# Side-chain substitutions in a minibinder against a Bacillales kinase

This site, on a kinase from Bacillales (possibly a single domain of it), poses a problem of mixed chemistry. Its strands, loops and helices present nonpolar side chains alongside lysines, arginines, histidines and acidic residues. A binder must cover the nonpolar surface while accommodating the charges and backbone groups that it takes away from water.

Target sequence: MIIQGKYKTGVYVGEKIEEKGDRTLLKVLAVLKHPMQGDLHQGFDTNVPLFHERNALAQYEKTWVPTVTVQEYHEEVPAYKESLRSALDEEMKKMKTRDDAFGDEALKILEKLETRYKFD

Starting design, an 87-residue helical minibinder: SRRRERLRRARRAYAGWMYSELAGDDEGADEELAKVLKEMGVSDEEIRAFKRMFLRLWRNADDVEEVLAPKSQEKMGKALVELVESQ

The predicted pose of the binder on its target:
Amino acid sequence: MIIQGKYKTGVYVGEKIEEKGDRTLLKVLAVLKHPMQGDLHQGFDTNVPLFHERNALAQYEKTWVPTVTVQEYHEEVPAYKESLRSALDEEMKKMKTRDDAFGDEALKILEKLETRYKFD
Amino acid sequence: SRRRERLRRARRAYAGWMYSELAGDDEGADEELAKVLKEMGVSDEEIRAFKRMFLRLWRNADDVEEVLAPKSQEKMGKALVELVESQ
Repeated sequence: MIIQGKYKTGVYVGEKIEEKGDRTLLKVLAVLKHPMQGDLHQGFDTNVPLFHERNALAQYEKTWVPTVTVQEYHEEVPAYKESLRSALDEEMKKMKTRDDAFGDEALKILEKLETRYKFD
Repeated sequence: SRRRERLRRARRAYAGWMYSELAGDDEGADEELAKVLKEMGVSDEEIRAFKRMFLRLWRNADDVEEVLAPKSQEKMGKALVELVESQ
């Protein structure tokens, strides 16, 4: 069964492997939303000890997501690399639209992750 | 006051758990929320229901910023006060 679920700040399409308690094990097939960067506490402040870097989950990685966030996914599943490209672009656009220090710092990290993802 | 201190403690524990669920920033936050609320007389079932309320907001949100917005957090804050004070 193909589902979508939320893991941390990211949203993924995946194969439902198992349900245990209030968690569902999702095997990643595509990225719908790229994780946010930085510290989410205190109103998205950049003046923090550590401005977190968060990779999207890898293709076929298994992770437990809250079952409450799980929905059946009825659309065509995009290719993982294309979905990652798209999700990263949308997150970069969102951070640019913020036009603030948080967005600027997040964009720097997202550009670093873009290189690490090796789209070509 | 004792009431204000109880509510401040509950809010801090909720925030820790919420950020842990969203970003993984605070290990042990789940156990801490459960410990704090149980000390205040909240049952396991009530704690699970409170957590599901937040998770449903997140499920329905377009992004994490929507669930962290004042409107959503005010809803959770009111629910937390009612939960703690109904004991």

All structures and binding outcomes described here are computed, and none is measured. Each mutant carries one binder substitution and is compared with the running best, which is initially the starting design.

## p.Ala23Ile

Ala23, in the binder's first helix, rests against target Leu40. Replacing it with isoleucine leaves predicted affinity about the same, and the substitution is not kept. Ile23 reaches target His41 and Arg54 as well, but binder Asp25 loses its salt bridge to Arg54, so gains and losses may cancel.

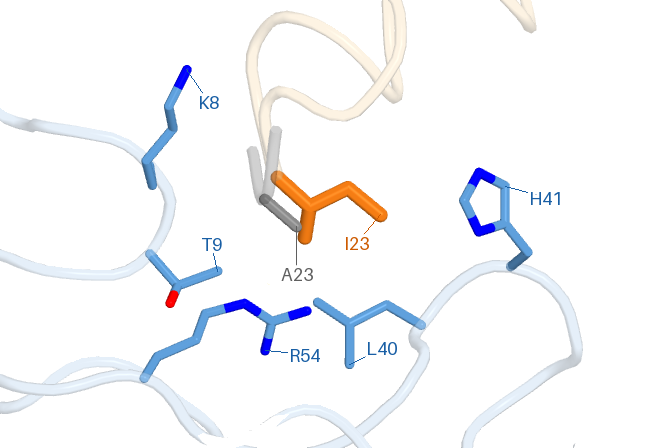
Close-up of p.Ala23Ile with target Leu40, His41 and Arg54, showing the old side chain in gray, the new one in orange and target residues in blue. Each close-up shows one of several predicted models, with close polar atoms joined by dashes; the discussion ignores those that don't recur across predictions.

## p.Arg59Phe

Arg59, in the binder's third helix, packs against target Thr69 and Gln71 and hydrogen-bonds to the backbone of target Val68, while its own backbone bonds to target Lys6. The phenylalanine mutant is predicted to bind far more weakly and is discarded. Phe59 keeps the packing and the Lys6 bond but loses the bond to Val68. A rigid, nonpolar ring probably suits this polar patch less well than a long, flexible cation.

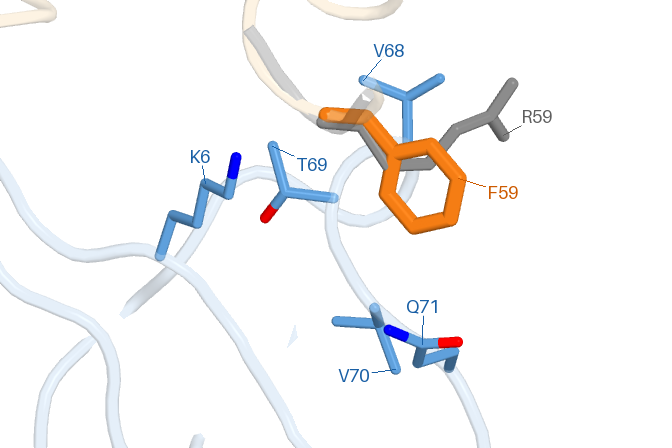
The p.Arg59Phe substitution with target Lys6, Val68, Thr69 and Gln71.

## p.Arg52Trp

Earlier in the same helix, binder Arg52 lies against target Val68. With tryptophan here, the mutant underperforms in silico and is set aside. Trp52 touches the same valine and finds no further partner, so the contacts do not explain the decline.

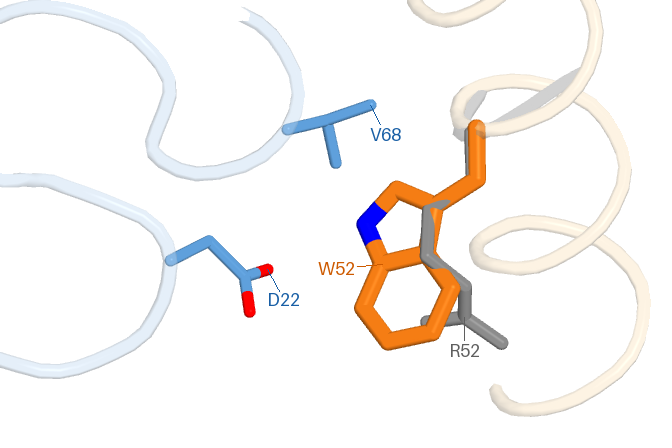
Target Asp22 and Val68 beside p.Arg52Trp.

## p.Tyr19Ile

Tyr19, in the binder's first helix, covers target Leu40 and His41. Predicted affinity falls when it becomes isoleucine, and tyrosine stays. Ile19 still touches both residues, but a side chain branched at its β-carbon may fit this loop surface less comfortably.

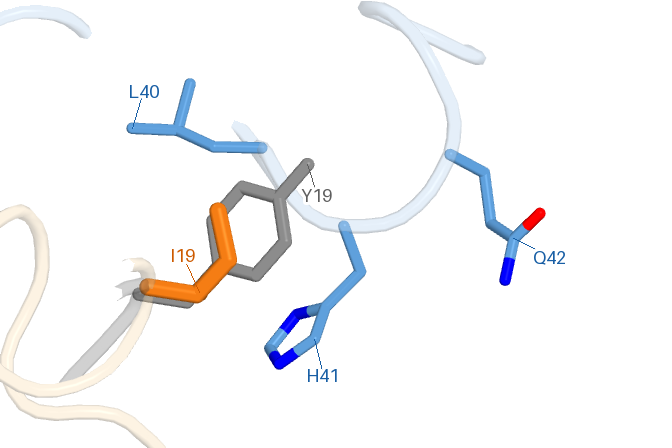
Close-up of p.Tyr19Ile with target Leu40, His41 and Gln42.

## p.Glu65Tyr

Glu65, in the binder's fourth helix, packs against target Phe44 and forms a salt bridge with target Arg98. The tyrosine mutant is predicted to bind more tightly and becomes the running best.

Tyr65 gives up the salt bridge but lies against target Met36, Phe44, Glu91, Lys94 and Met95, and hydrogen-bonds to Glu91. The ring probably covers nonpolar surface that glutamate leaves exposed, while the hydroxyl satisfies a neighboring acid. Elsewhere, binder Trp58 gains contact with target Val11 and a hydrogen bond to the backbone of target Lys8, binder Leu68 reaches Met36, and binder Asp25 loses its salt bridge.

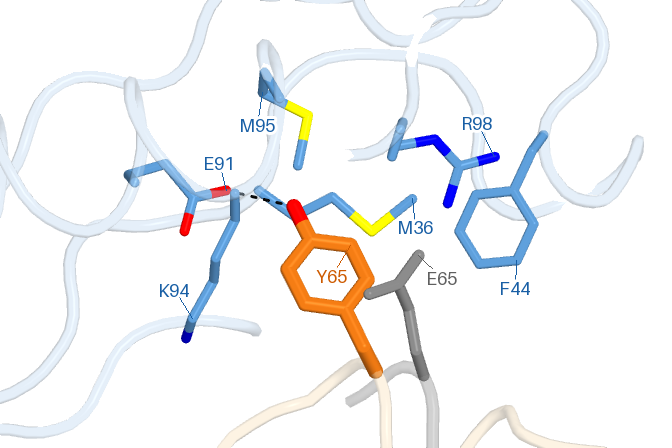
The p.Glu65Tyr substitution among target Met36, Phe44, Glu91, Lys94, Met95 and Arg98.

## p.Arg52Trp in the Tyr65 background

Binder Arg52 still touches target Val68 in the new running best. Exchanging it for tryptophan gives a mutant that is inferior by the score, so arginine remains. The indole again reaches only Val68, and binder Trp58 loses contact with target Val11. The decline in both backgrounds suggests that added aromatic bulk is of no use here.

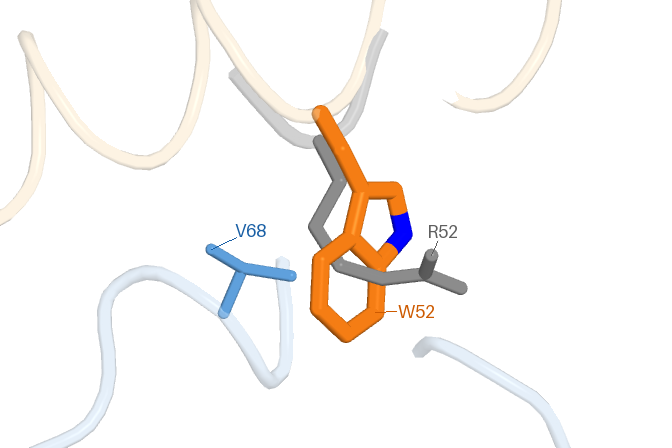
Target Val68 beside p.Arg52Trp.

## p.Tyr19His

Histidine replaces binder Tyr19, whose ring sits against target Leu40 and His41. The mutant performs about equally in silico and is not adopted. His19 preserves the packing and adds hydrogen bonds to His41 and the Leu40 backbone. These may only repay the cost of removing polar groups from water.

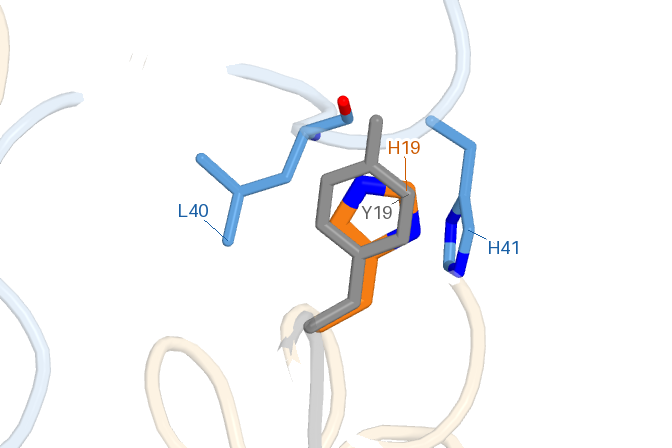
Close-up of p.Tyr19His with target Leu40 and His41.

## p.Glu21Arg

Glu21, in the binder's first helix, forms a salt bridge with target Arg23. On reversing its charge with arginine, predicted affinity falls, and glutamate is retained. Arg21 now places a positive charge near Arg23, so repulsion is the likely cause. The binder's third helix also loses some contacts, including that between Leu55 and target Pro66.

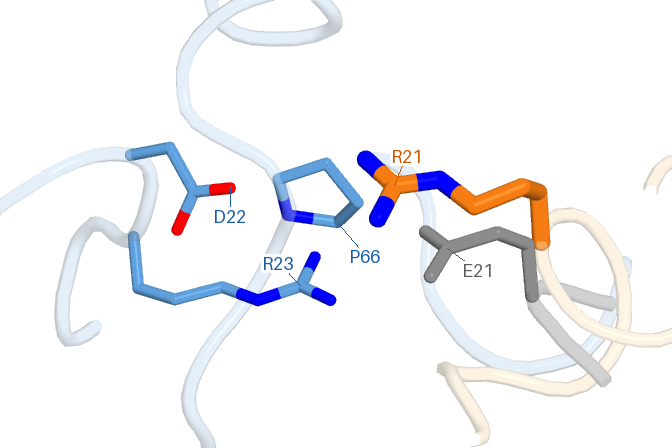
The p.Glu21Arg substitution with target Asp22, Arg23 and Pro66.

## p.Leu55Phe

Leu55, in the binder's third helix, packs against target Pro66 and Val68. The phenylalanine mutant outperforms the running best in silico and takes its place, carrying Tyr65 with it. Phe55 keeps both partners and extends to target Thr69. Its broad face probably covers this largely nonpolar patch more completely than leucine can.

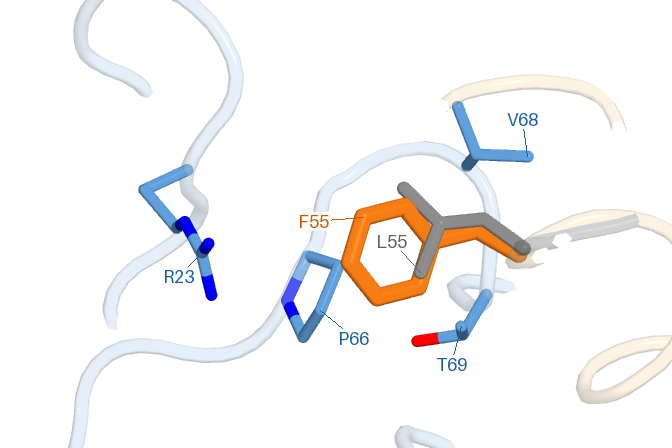
Target Arg23, Pro66, Val68 and Thr69 around p.Leu55Phe.

## p.Val64Pro

Val64, near the start of the binder's fourth helix, sits against target Thr9 and Met36. Proline here brings a large fall in predicted affinity and is rejected. Pro64 touches the same residues, but binder Phe55 loses target Thr69, and binder Trp58 loses target Val11 and its bond to the Lys8 backbone. Proline's different shape and constrained backbone may disturb how these neighbors sit.

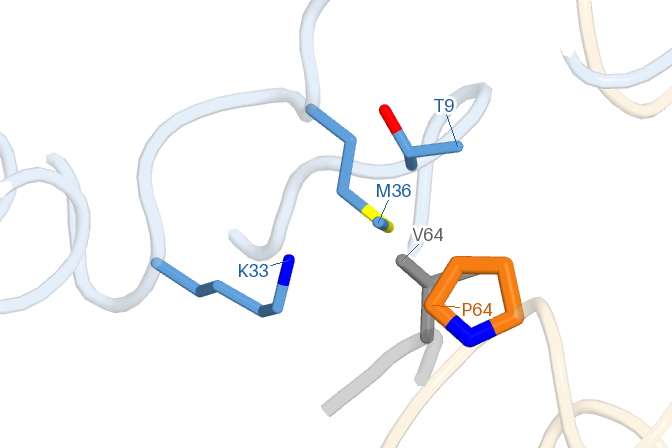
Close-up of p.Val64Pro with target Thr9, Lys33 and Met36.

## p.Leu68Val

One helical turn further on, binder Leu68 contacts target Met36. Shortening it to valine makes the mutant far inferior by the score, and leucine is kept. Val68 of the binder touches target Phe44 instead of Met36. The loss of reach, perhaps compounded by valine's lower helix propensity, is a plausible cause.

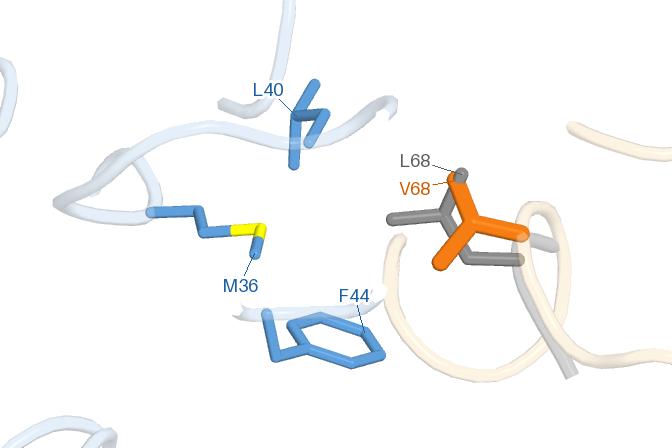
The p.Leu68Val substitution with target Met36, Leu40 and Phe44.

## p.Phe55Val

Binder Phe55 spans target Pro66, Val68 and Thr69. With valine in its place, the mutant is predicted to bind much more weakly, so phenylalanine stays. Val55 reaches only target Val68, and binder Arg52 and Trp58 also lose packing contacts. The order of phenylalanine, then leucine, then valine suggests that this position rewards nonpolar coverage.

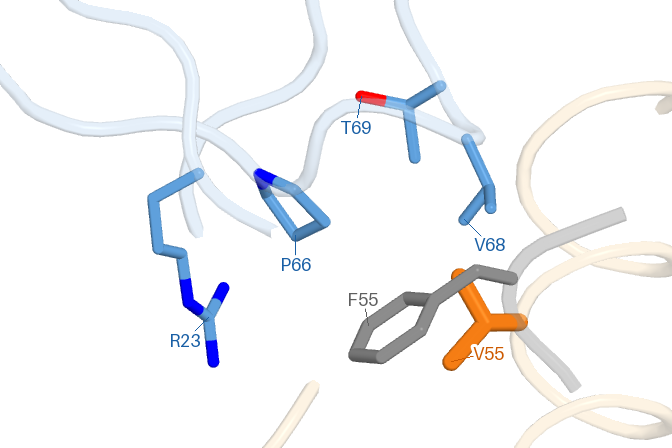
Target Arg23, Pro66, Val68 and Thr69 around p.Phe55Val.

## p.Asp25Gly

Asp25, in the loop after the binder's first helix, only grazes target His41 and His52 in the running best. Removing its side chain leaves predicted affinity essentially unchanged, and the mutant is not carried forward. Gly25 makes no persistent contact with the target, which suggests that the aspartate contributes little in this background.

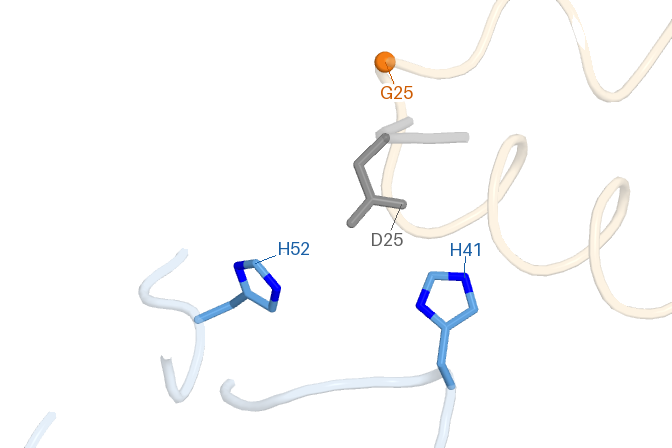
Close-up of p.Asp25Gly with target His41 and His52.

## p.Asp25Lys

The same binder aspartate, at the fringe of target His41 and His52, is changed to lysine. This mutant is comparable by the score, and the running best stands. Lys25 packs against His52 and hydrogen-bonds to it, but a flexible contact at the edge of an interface may be worth little when water competes for it.

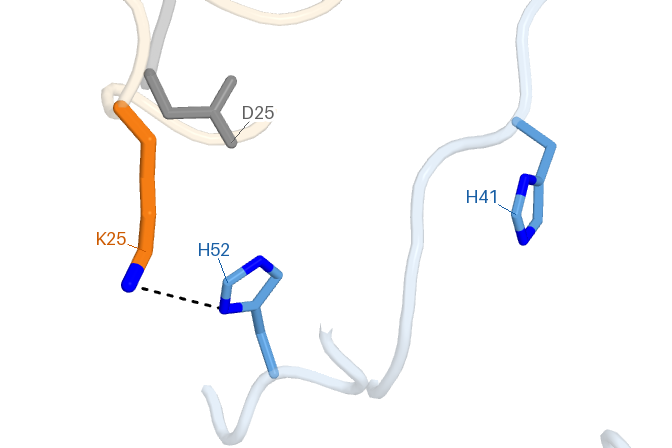
The p.Asp25Lys substitution beside target His41 and His52.

## p.Val64Thr

Threonine, similar in shape to valine, replaces binder Val64 against target Thr9 and Met36. Predicted affinity falls sharply, and valine is retained. Thr64 keeps both contacts and adds a hydrogen bond to the Thr9 backbone, yet binder Trp58 loses its packing on target Thr9 and Val11 and its bond to the Lys8 backbone. As with proline, the cost may arise through the neighboring tryptophan, implying that both shape and nonpolar character matter at position 64.

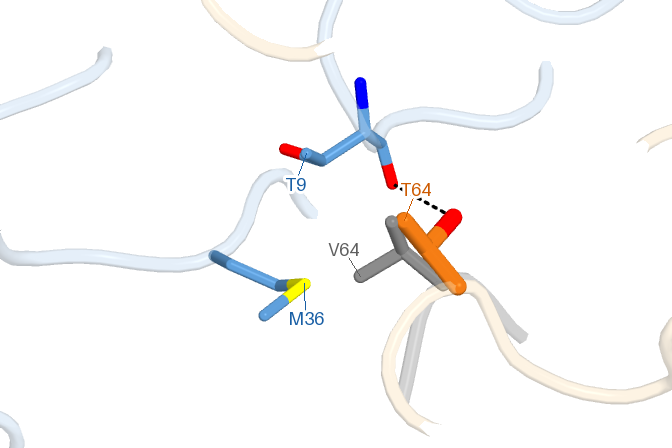
Target Thr9 and Met36 beside p.Val64Thr.

## p.Ala23Met

Binder Ala23, whose methyl group touches target Leu40, becomes methionine. The mutant underperforms by a wide margin in silico and is dropped. Met23 additionally reaches target Asp39, His41 and Arg54, while binder Arg59 loses target Gln71. The long side chain may crowd these polar residues in a way that the more compact isoleucine does not, although the two are tested in different backgrounds.

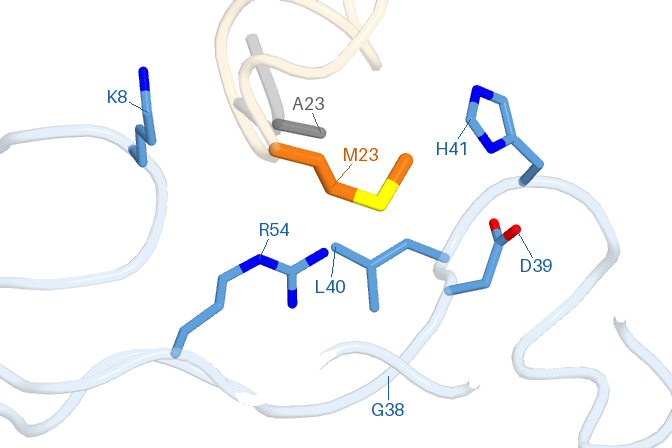
Close-up of p.Ala23Met with target Asp39, Leu40, His41 and Arg54.

## p.Arg59Gln

In the running best, binder Arg59 packs against target Thr69 and Gln71, with its backbone bonded to target Lys6. The glutamine mutant is predicted to bind far more weakly and is not kept. Gln59 retains Thr69 and the Lys6 bond and hydrogen-bonds to Gln71, but binder Ala61 loses its own backbone bond to Lys6. Since neither an aromatic ring nor a neutral amide can stand in for arginine, its length or charge probably matters.

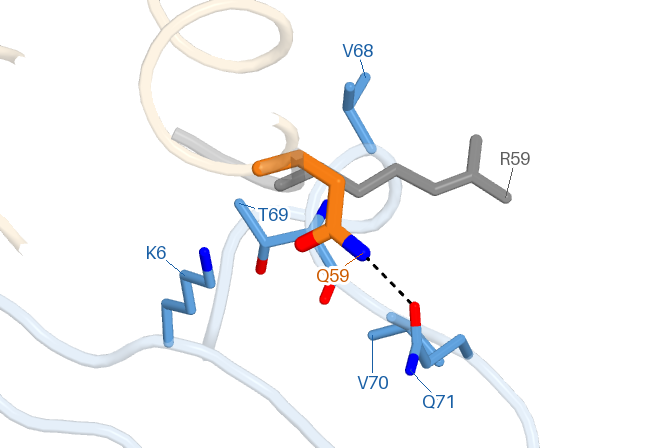
The p.Arg59Gln substitution with target Lys6, Thr69 and Gln71.

## p.Tyr19Leu

Leucine replaces binder Tyr19 against target Leu40 and His41. Predicted affinity holds roughly steady, and the running best is unchanged. Leu19 keeps both contacts, so an aromatic ring appears dispensable. The tolerance of leucine and histidine fits the idea that isoleucine suffers from its β-branching, although that mutant has an earlier background.

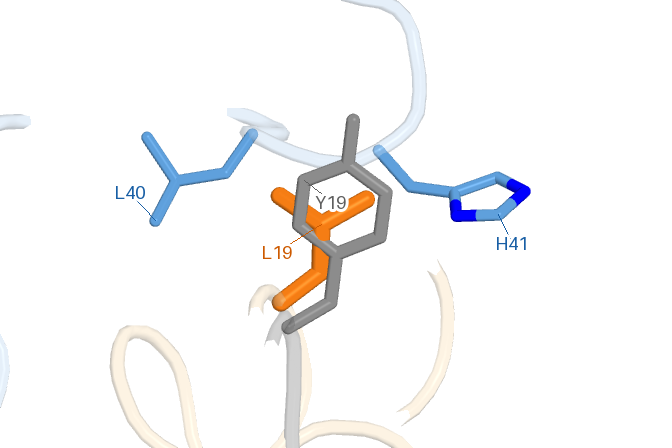
Target Leu40 and His41 beside p.Tyr19Leu.

## p.Trp58Leu

Trp58, in the binder's third helix, packs against target Lys6, Thr9 and Val11. Its side chain hydrogen-bonds to the backbone of target Lys8, and its backbone to Lys6. The leucine mutant is markedly inferior by the score and is rejected. Leu58 keeps the Lys6 contacts and touches target Thr69, but loses Lys8, Thr9 and Val11. Tryptophan probably suits this stretch because it combines a wide nonpolar face with a hydrogen-bond donor.

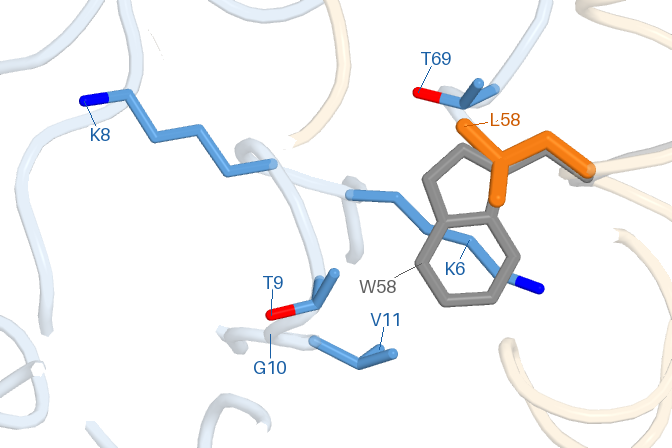
Close-up of p.Trp58Leu with target Lys6, Lys8, Thr9, Val11 and Thr69.

## The resulting design: p.Leu55Phe+p.Glu65Tyr

The best design overall carries Phe55 and Tyr65. It is predicted to bind far more tightly than the starting design, and its interface is modelled with confidence.

Final sequence: SRRRERLRRARRAYAGWMYSELAGDDEGADEELAKVLKEMGVSDEEIRAFKRMFFRLWRNADDVYEVLAPKSQEKMGKALVELVESQ

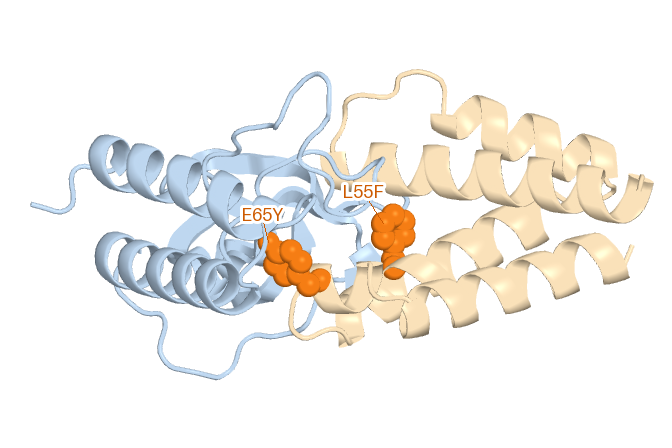
The whole final complex, with the target in pale blue, the binder in pale orange and the side chains that differ from the start as orange spheres.

## What this target asks of a binder

The predictions favor an interface carried mainly by the binder's third and fourth helices, with aromatic side chains where there is surface for them to cover. Phenylalanine at 55 spans target Pro66, Val68 and Thr69. Tryptophan at 58 covers target Lys6, Thr9 and Val11 and bonds to the Lys8 backbone. Tyrosine at 65 lies against target Met36, Phe44 and Met95 and bonds to Glu91. Beside them, valine at 64 and leucine at 68 supply aliphatic packing on target Met36.

Among charged binder residues, the predictions favor arginine at 59, against target Thr69 and Gln71, arginine over tryptophan at 52, and glutamate at 21 opposite target Arg23. There is more freedom elsewhere: position 19 accepts tyrosine, histidine or leucine, position 23 alanine or isoleucine, and position 25 aspartate, glycine or lysine.

The changes to avoid, on these predictions, are smaller side chains at 55, 58 and 68, proline or threonine at 64, phenylalanine or glutamine at 59, a positive charge at 21, methionine at 23 and isoleucine at 19. An added contact or hydrogen bond does not by itself raise predicted affinity. The gains come with rings that extend the packing while leaving the neighboring Trp58 well seated.